# Substitutions in a minibinder against RNA pyrophosphohydrolase

The site on RNA pyrophosphohydrolase from Gammaproteobacteria posed a problem of mixed chemistry. Aromatic and methionine side chains lay among polar loops and numerous arginines and lysines, so a binder had to cover nonpolar surface while accommodating charged groups that are costly to remove from water.

The target sequence, possibly one domain of the protein, was: MIDTDGYRPNVGIIICNNNAQVLWAKRFGQHSWQFPQGGIKEGETPEQAMYRELYEEVGLKPEHVKLLATSRHWLRYKLPKRLVRWDSPDPVCIGQKQRWFLLQLISDEQQIEFEACGNPEFDAWRWVTYWYPVRQVVSFKCEVYRCALKEFSAVAFSLMKKSSDKKRNKRPRRASFYKKR

The starting binder, with 72 residues and two helices at the interface, was: VFNLSLEDFDYDLNNLDDIISLYRYLSYIQFELMEEAREGEGGMSEEVREMIEQLERLIEELIALMERFQSR

In silico complex, binder last:
Amino acid sequence: MIDTDGYRPNVGIIICNNNAQVLWAKRFGQHSWQFPQGGIKEGETPEQAMYRELYEEVGLKPEHVKLLATSRHWLRYKLPKRLVRWDSPDPVCIGQKQRWFLLQLISDEQQIEFEACGNPEFDAWRWVTYWYPVRQVVSFKCEVYRCALKEFSAVAFSLMKKSSDKKRNKRPRRASFYKKR
Amino acid sequence: VFNLSLEDFDYDLNNLDDIISLYRYLSYIQFELMEEAREGEGGMSEEVREMIEQLERLIEELIALMERFQSR
Repeated sequence: MIDTDGYRPNVGIIICNNNAQVLWAKRFGQHSWQFPQGGIKEGETPEQAMYRELYEEVGLKPEHVKLLATSRHWLRYKLPKRLVRWDSPDPVCIGQKQRWFLLQLISDEQQIEFEACGNPEFDAWRWVTYWYPVRQVVSFKCEVYRCALKEFSAVAFSLMKKSSDKKRNKRPRRASFYKKR
Repeated sequence: VFNLSLEDFDYDLNNLDDIISLYRYLSYIQFELMEEAREGEGGMSEEVREMIEQLERLIEELIALMERFQSR
């Protein structure tokens, strides 16, 4: 289901905890790490595709997560030219357009299971700090990751509730950081 | 040459609210450094890279501190 501009519709999933860490997953049998993602099937809404991919790739059901935010717009990336298939009878796919979802994990981490559907996409996972994926993901996805994480950052960091935090109208106290520069 | 430590900041590391505030501040600084490097010509300087890595270690220390408060 490739659009008139050559983009395949897709969803991306950022799963966070209460420490503003995000779930980072290693592709099965590879050295590359990424967020869970997958194609939207004909007849699915982006949200339906997100929950299907969440189960298929991460083994999590809707009751294991809380949907915190969705991206306002499609975020697009192009494939490197060497990965584009020009000789297919189908419309040429030049890239993907993704709707992104921020989920809070509300279940035990032991619910994460990569073999729920028998063909695992991932073989390892860990929590990483919020901005780490922007520095680590393959270069052609970097801008999409940056945009999604930037859009979600206020919500993700709001999960770290302070006992005295009644309003979010003050900046944190600053250290003498600049004196050491 | 200098390495940052959590004690270099004017925050009380026995106070969960201060730990969270420092965590948010360091994460913001890390993002700003990454944005500055992205706007530069073709790459991140070694000084900026080292700073980002030091901030990463400090943030991980703060996470460990928060977990001790949460797990008691």

All structures and effects described here were computed, and none was measured experimentally. A script chose the substitutions, and each mutant was made from and compared with the best design so far, termed the template.

## Gln30 to Lys

Predicted affinity after substitution of Gln30 to Lys stood far below that of the template. The glutamine, in the binder's first helix, had only grazed target Trp131 and Arg135, and the mutant could not be placed reliably on the target. A positive charge beside Arg135 may have been repulsive, although no dependable structure was available to show this. Gln30 was retained.

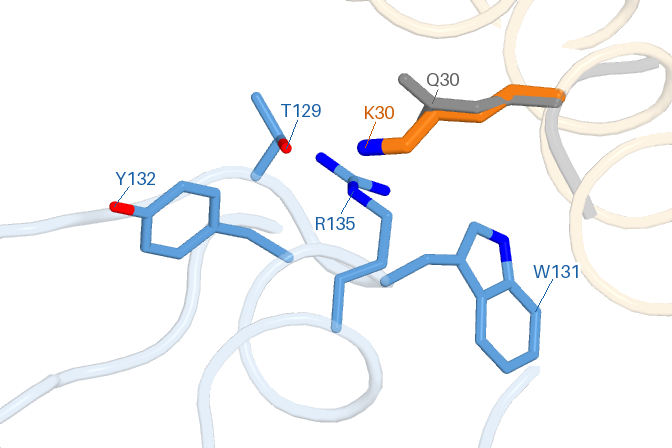
Gln30 to Lys, laid onto the template's pose near target Thr129, Trp131, Tyr132 and Arg135, with the old side chain gray, the new one orange and target residues blue. Throughout, dashed lines are the polar contacts of just the one model drawn; the text counts only contacts that most of the models share.

## Ser5 to Arg

The Ser5 to Arg mutant was predicted to bind far more tightly than the template. Neither side chain at this loop position made a lasting contact with the target, and elsewhere binder Met66 lost its contact with target Asn19. The contacts therefore did not explain the gain. This mutant became the template.

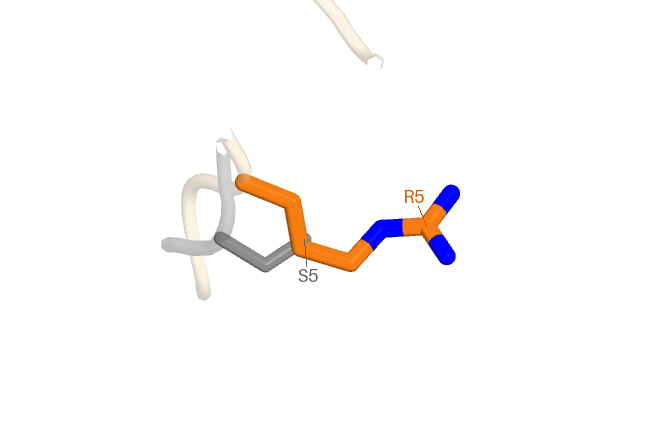
Ser5 to Arg, with no target residue near enough to be drawn.

## Glu60 to Met

Substitution of Glu60 to Met appeared to hurt modelled binding severely. The glutamate, in the second helix, had only brushed target Thr129, whereas methionine found no stable partner and the binder shifted. Removing an acid near a basic surface may have been costly, but so marginal a contact did not account for the loss. The template was unchanged.

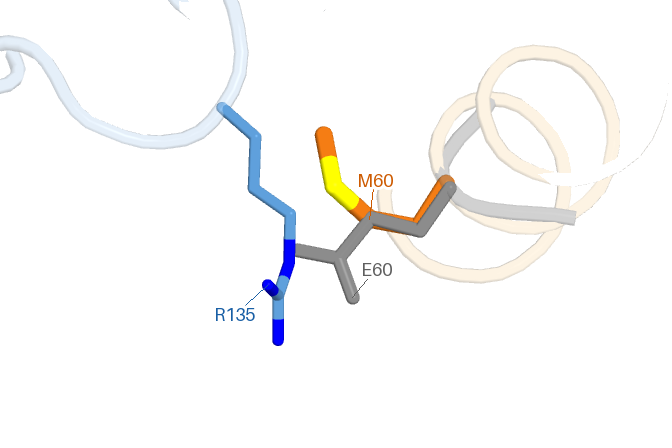
Glu60 to Met near target Arg135, with the old binder laid onto the new pose.

## Tyr23 to Phe

For Tyr23 to Phe, the computed verdict was a loss of affinity. The tyrosine, in the first helix, had rested against target Asn19, Phe157 and Met160 and hydrogen-bonded to the Asn19 backbone. Phenylalanine kept the contacts with Phe157 and Met160 and reached target Ala20, but lacked the hydroxyl for that bond. Ring packing alone apparently could not replace a polar link to the target loop, and Tyr23 was kept.

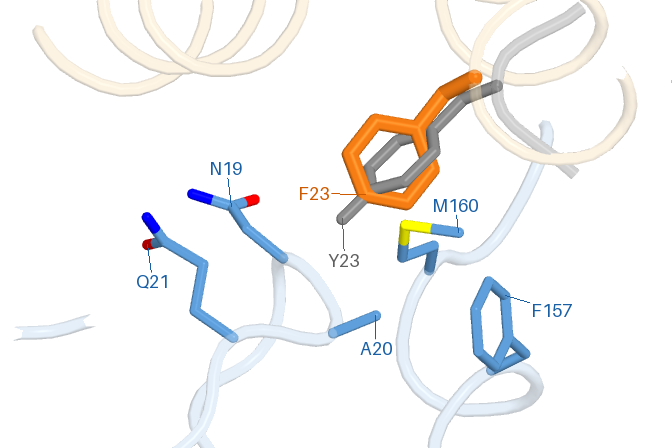
Tyr23 to Phe among target Asn19, Ala20, Gln21, Phe157 and Met160.

## Gln30 to Met and Leu33 to Phe

Together, Gln30 to Met and Leu33 to Phe probably made no real difference to predicted affinity. In the first helix, Gln30 had scarcely reached target Trp131, and Leu33 had only skimmed target Tyr178. Met30 now lay against Trp131, while Phe33 and binder Tyr25 met target Phe177. The added packing brought no net benefit, and the pair was not adopted. Tolerance of methionine in this pair did suggest that the difficulty with Lys30 had been its charge.

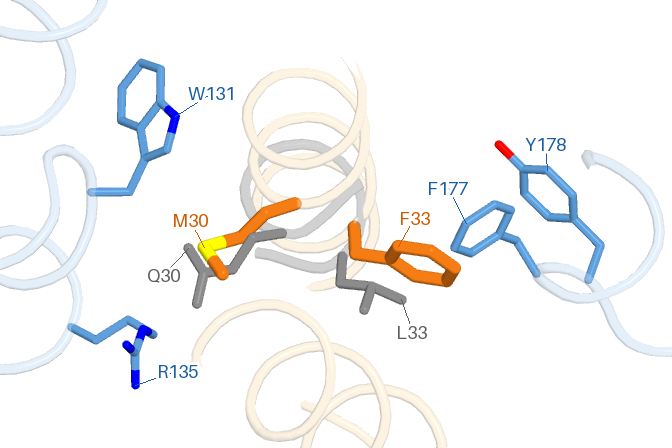
Gln30 to Met and Leu33 to Phe, with target Trp131, Arg135, Phe177 and Tyr178.

## Ser21 to Ala

In models of the complex, the Ser21 to Ala mutant bound about as favorably as the template. This first-helix position lost its hydrogen bond to target Lys162, and alanine made no lasting contact. Binder Arg24 also lost a hydrogen bond to the target Met160 backbone, while binder Met66 regained target Asn19. The serine's bond thus seemed dispensable, perhaps because water could serve the lysine equally well. The template stayed as it was.

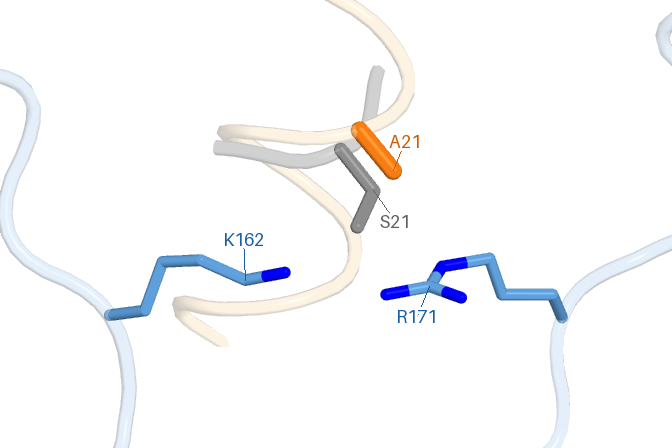
Ser21 to Ala beside target Lys162 and Arg171.

## Met66 to Ala

After substitution of Met66 to Ala, computed affinity fell below that of the template. The methionine had extended from the second helix to target Met160, a contact that alanine did not maintain. Binder Arg24 also ceased to lie against Met160, and binder Glu67 replaced Gln70 as a hydrogen-bond partner of target Asn19. The position appeared to need a longer side chain, and Met66 was retained.

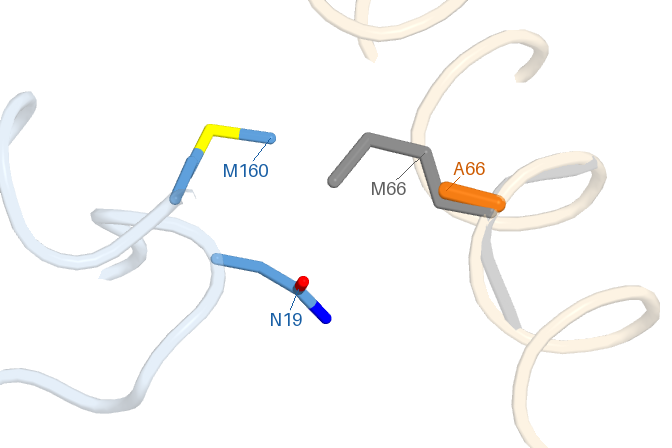
Met66 to Ala, with target Asn19 and Met160.

## Phe31 to Tyr

The complex with the Phe31 to Tyr mutant was predicted to be far weaker than that with the template. The phenylalanine, in the first helix, had lain against target Trp131 and Lys150, whereas the mutant yielded no trustworthy binding geometry. Since tyrosine adds only a hydroxyl, the site may have lacked room or a polar partner for that group. The substitution was discarded.

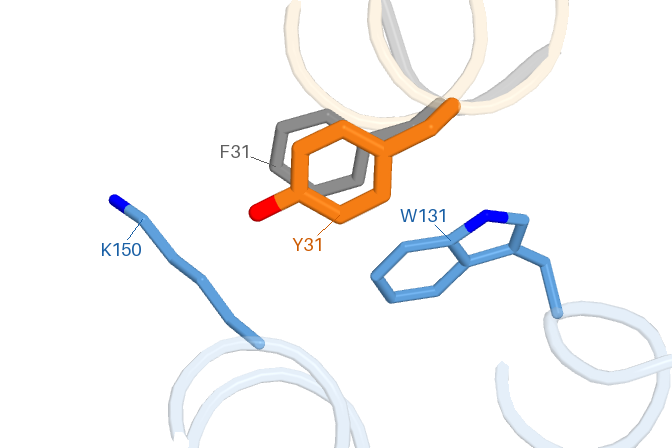
Phe31 to Tyr, laid onto the template's pose beside target Trp131 and Lys150.

## Glu56 to Met

Changing Glu56 to Met seemed to damage predicted binding greatly. From the second helix, the glutamate had contacted and hydrogen-bonded to target Thr129 and formed a salt bridge with target Arg135. The mutant had no reliable placement. Methionine offers similar length without the carboxylate, so these polar interactions were probably what mattered. Glu56 remained.

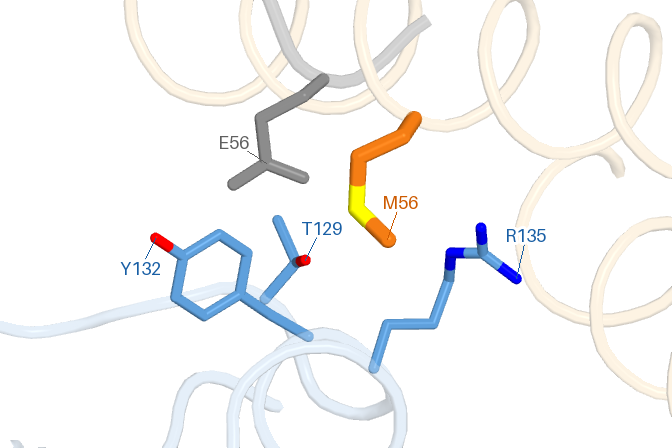
Glu56 to Met near target Thr129, Tyr132 and Arg135.

## Tyr11 to His and Glu56 to Arg

The verdict on Tyr11 to His with Glu56 to Arg was a large predicted loss. The loop tyrosine had hydrogen-bonded to the backbone of target Arg173, and Glu56 had engaged target Thr129 and Arg135. No credible arrangement emerged for the mutant, which was set aside. Reversing the charge opposite Arg135 was a plausible cause, consistent with the Met56 result, but the contribution of His11 could not be separated.

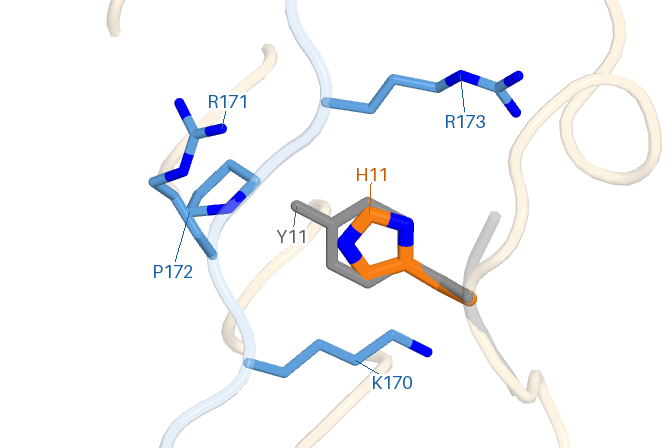
Tyr11 to His, laid onto the template's pose near target Lys170, Arg171, Pro172 and Arg173.

## Gln70 to Arg

The predictions for Gln70 to Arg read as a gain in affinity. Near the end of the second helix, glutamine had hydrogen-bonded to target Asn19. Arginine preserved that interaction, and also lay against target Asn18 and bonded to its backbone. The binder shifted, bringing its Met66 and Glu67 into contact with Asn19. The greater reach and additional donors of arginine plausibly suited this polar loop. The mutant, which also carried Arg5, became the template.

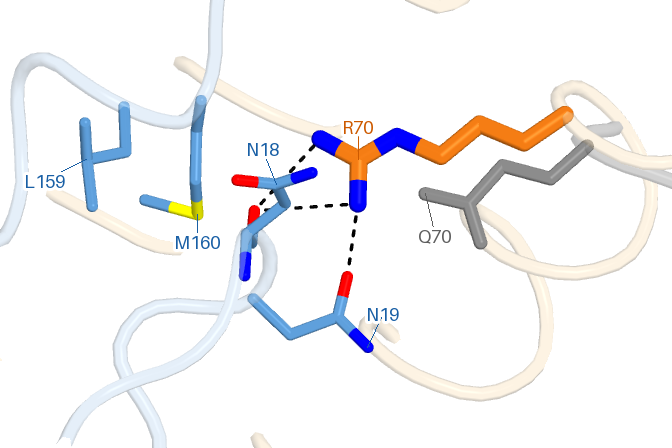
Gln70 to Arg, with target Asn18, Asn19, Leu159 and Met160.

## Phe2 to Ser and Met51 to Arg

In the modelled complex, the mutant combining Phe2 to Ser and Met51 to Arg bound more favorably than the template. Loop position 2 had no persistent target contact before or after. In the second helix, Met51 had likewise had none, and Arg51 only grazed target Lys180. The binder moved, however, so that its Asp10 met target Arg174 and its Ile29 met target Phe177. The gain may therefore have been indirect, and neither substitution could be credited alone. Both were carried forward.

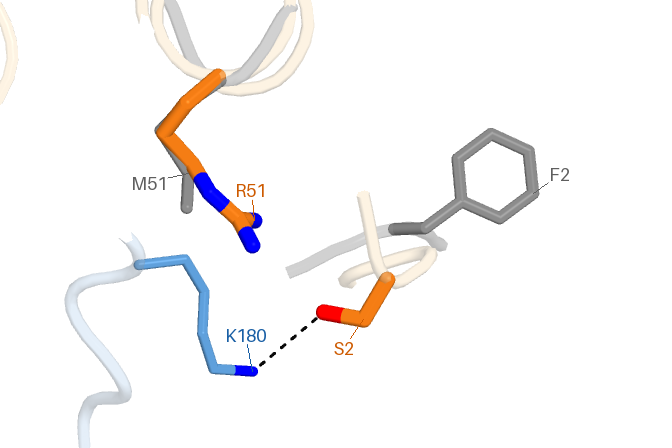
Met51 to Arg and Phe2 to Ser, with target Lys180 and the old binder laid onto the new pose.

## Glu36 to Ala and Met66 to Tyr

Expected affinity after Glu36 to Ala and Met66 to Tyr stood roughly level with that of the template. Ala36, in the first helix, gave up a salt bridge with target Arg181. Tyr66 kept the methionine's contacts with target Asn19 and Met160 and added a hydrogen bond to the target Lys161 backbone, while the binder shifted and lost packing against target Arg174 and Phe177. These changes may have offset one another or each mattered little. Neither substitution was adopted.

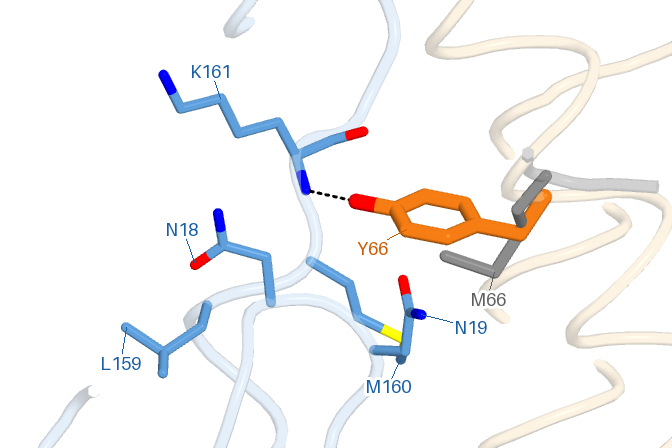
Met66 to Tyr among target Asn18, Asn19, Leu159, Met160 and Lys161.

## Asp17 to Gln and Arg38 to Gln

The mutant bearing Asp17 to Gln and Arg38 to Gln was computed to bind less tightly than the template. Both positions lay in the first helix. Asp17 had touched target Lys162, hydrogen-bonded to target Ser164 and paired with the charge of target Arg168, and Gln17 kept none of these interactions. Gln38, by contrast, removed a positive charge beside target Arg146 and hydrogen-bonded to both it and target Glu143. Loss of the aspartate thus seemed the likelier cause, although it was not tested alone. The pair was rejected.

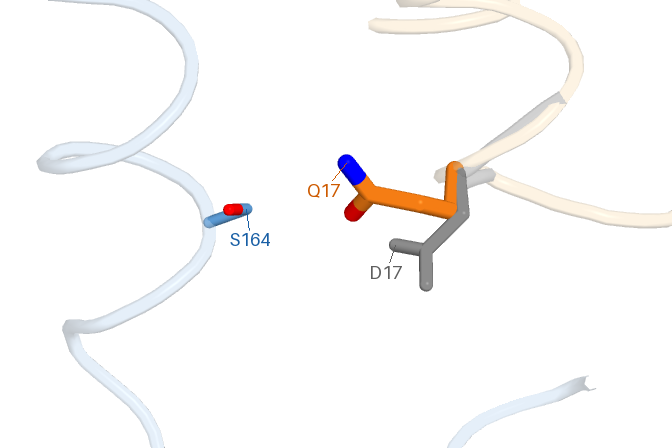
Asp17 to Gln near target Ser164, with the old binder laid onto the new pose.

## Glu36 to Ala

On its own, Glu36 to Ala seemed not to matter for predicted binding. The salt bridge with target Arg181 again disappeared, as did the contact of binder Asp10 with target Arg174. An ion pair with the last residue of the target chain may have been too mobile to contribute much. The result also implied that Tyr66 had been roughly neutral. The template was unchanged.

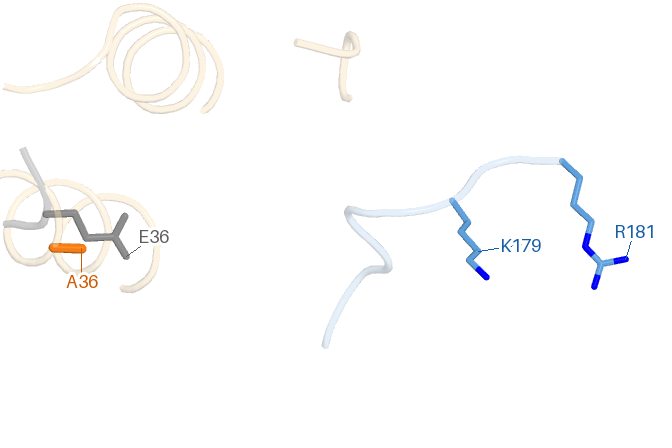
Glu36 to Ala beside target Lys179 and Arg181.

## Ser27 to Gln

Ser27 to Gln was judged a loss in computed affinity. Both residues, midway along the first helix, hydrogen-bonded to target Trp131 and lay against target Phe157. With glutamine, however, the binder shifted: its Asp10, Tyr23 and Tyr25 lost packing against target Arg174, Asn19 and Phe177, respectively, although its Ile59 gained target Thr129. The larger side chain probably preserved its own contacts at the expense of others, and Ser27 was kept.

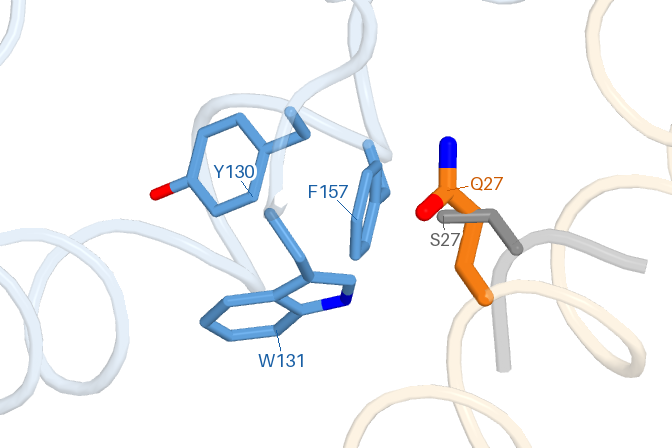
Ser27 to Gln, with target Tyr130, Trp131 and Phe157.

## Leu55 to Ile and Met66 to Lys

Leu55 to Ile with Met66 to Lys probably left predicted affinity essentially unchanged. Neither residue at position 55, in the second helix, engaged the target consistently. Lys66 still lay against target Met160 and formed hydrogen bonds to target Asn19 and the Asn18 backbone, while binder Asp10 and Ile29 lost their contacts. The hydrocarbon stem of lysine apparently stood in for methionine as alanine could not. The pair was not carried forward.

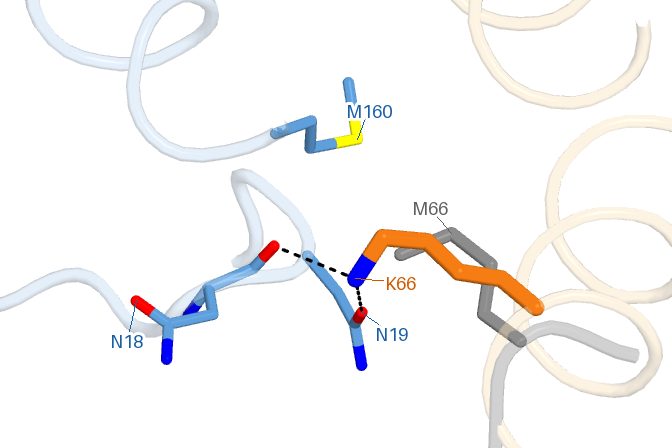
Met66 to Lys near target Asn18, Asn19 and Met160.

## The final design and the preferences of the site

The best design combined Phe2 to Ser, Ser5 to Arg, Met51 to Arg and Gln70 to Arg. It was predicted to bind far better than the starting binder, and its interface was modelled with confidence.

Its sequence was: VSNLRLEDFDYDLNNLDDIISLYRYLSYIQFELMEEAREGEGGMSEEVRERIEQLERLIEELIALMERFRSR

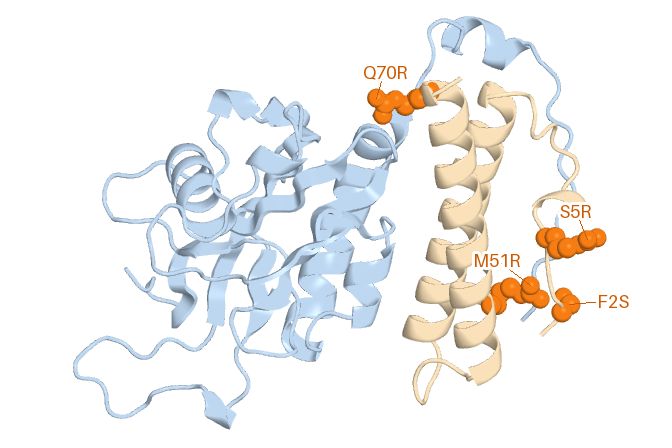
The final complex, with the target pale blue, the binder pale orange and side chains that differ from the start as orange spheres.

The predictions favored a first helix fitted closely to target Trp131, Phe157 and Met160, with an unhydroxylated ring at binder Phe31, a small residue at Ser27 and a hydrogen-bonding ring at Tyr23. Around this core they favored an acid at binder position 56, facing target Thr129 and Arg135, and less certainly at positions 17 and 60. Binder position 66 appeared to need enough length to reach target Met160, which methionine, tyrosine and lysine all supplied. Arginine was preferred at binder position 70, beside target Asn18 and Asn19, although its contacts were not among those seen in the final model. Binder Arg5 and the pairing of Ser2 with Arg51 were also favored, for reasons that their own contacts did not reveal.

The predictions disfavored lysine at binder position 30, tyrosine at 31, glutamine at 27, phenylalanine at 23, alanine at 66 and loss of the acid at 56 or 60. Binder Ser21 and Glu36 were dispensable, and extra packing at positions 30 and 33 brought no net gain, so a visible contact was not in itself evidence of better predicted binding.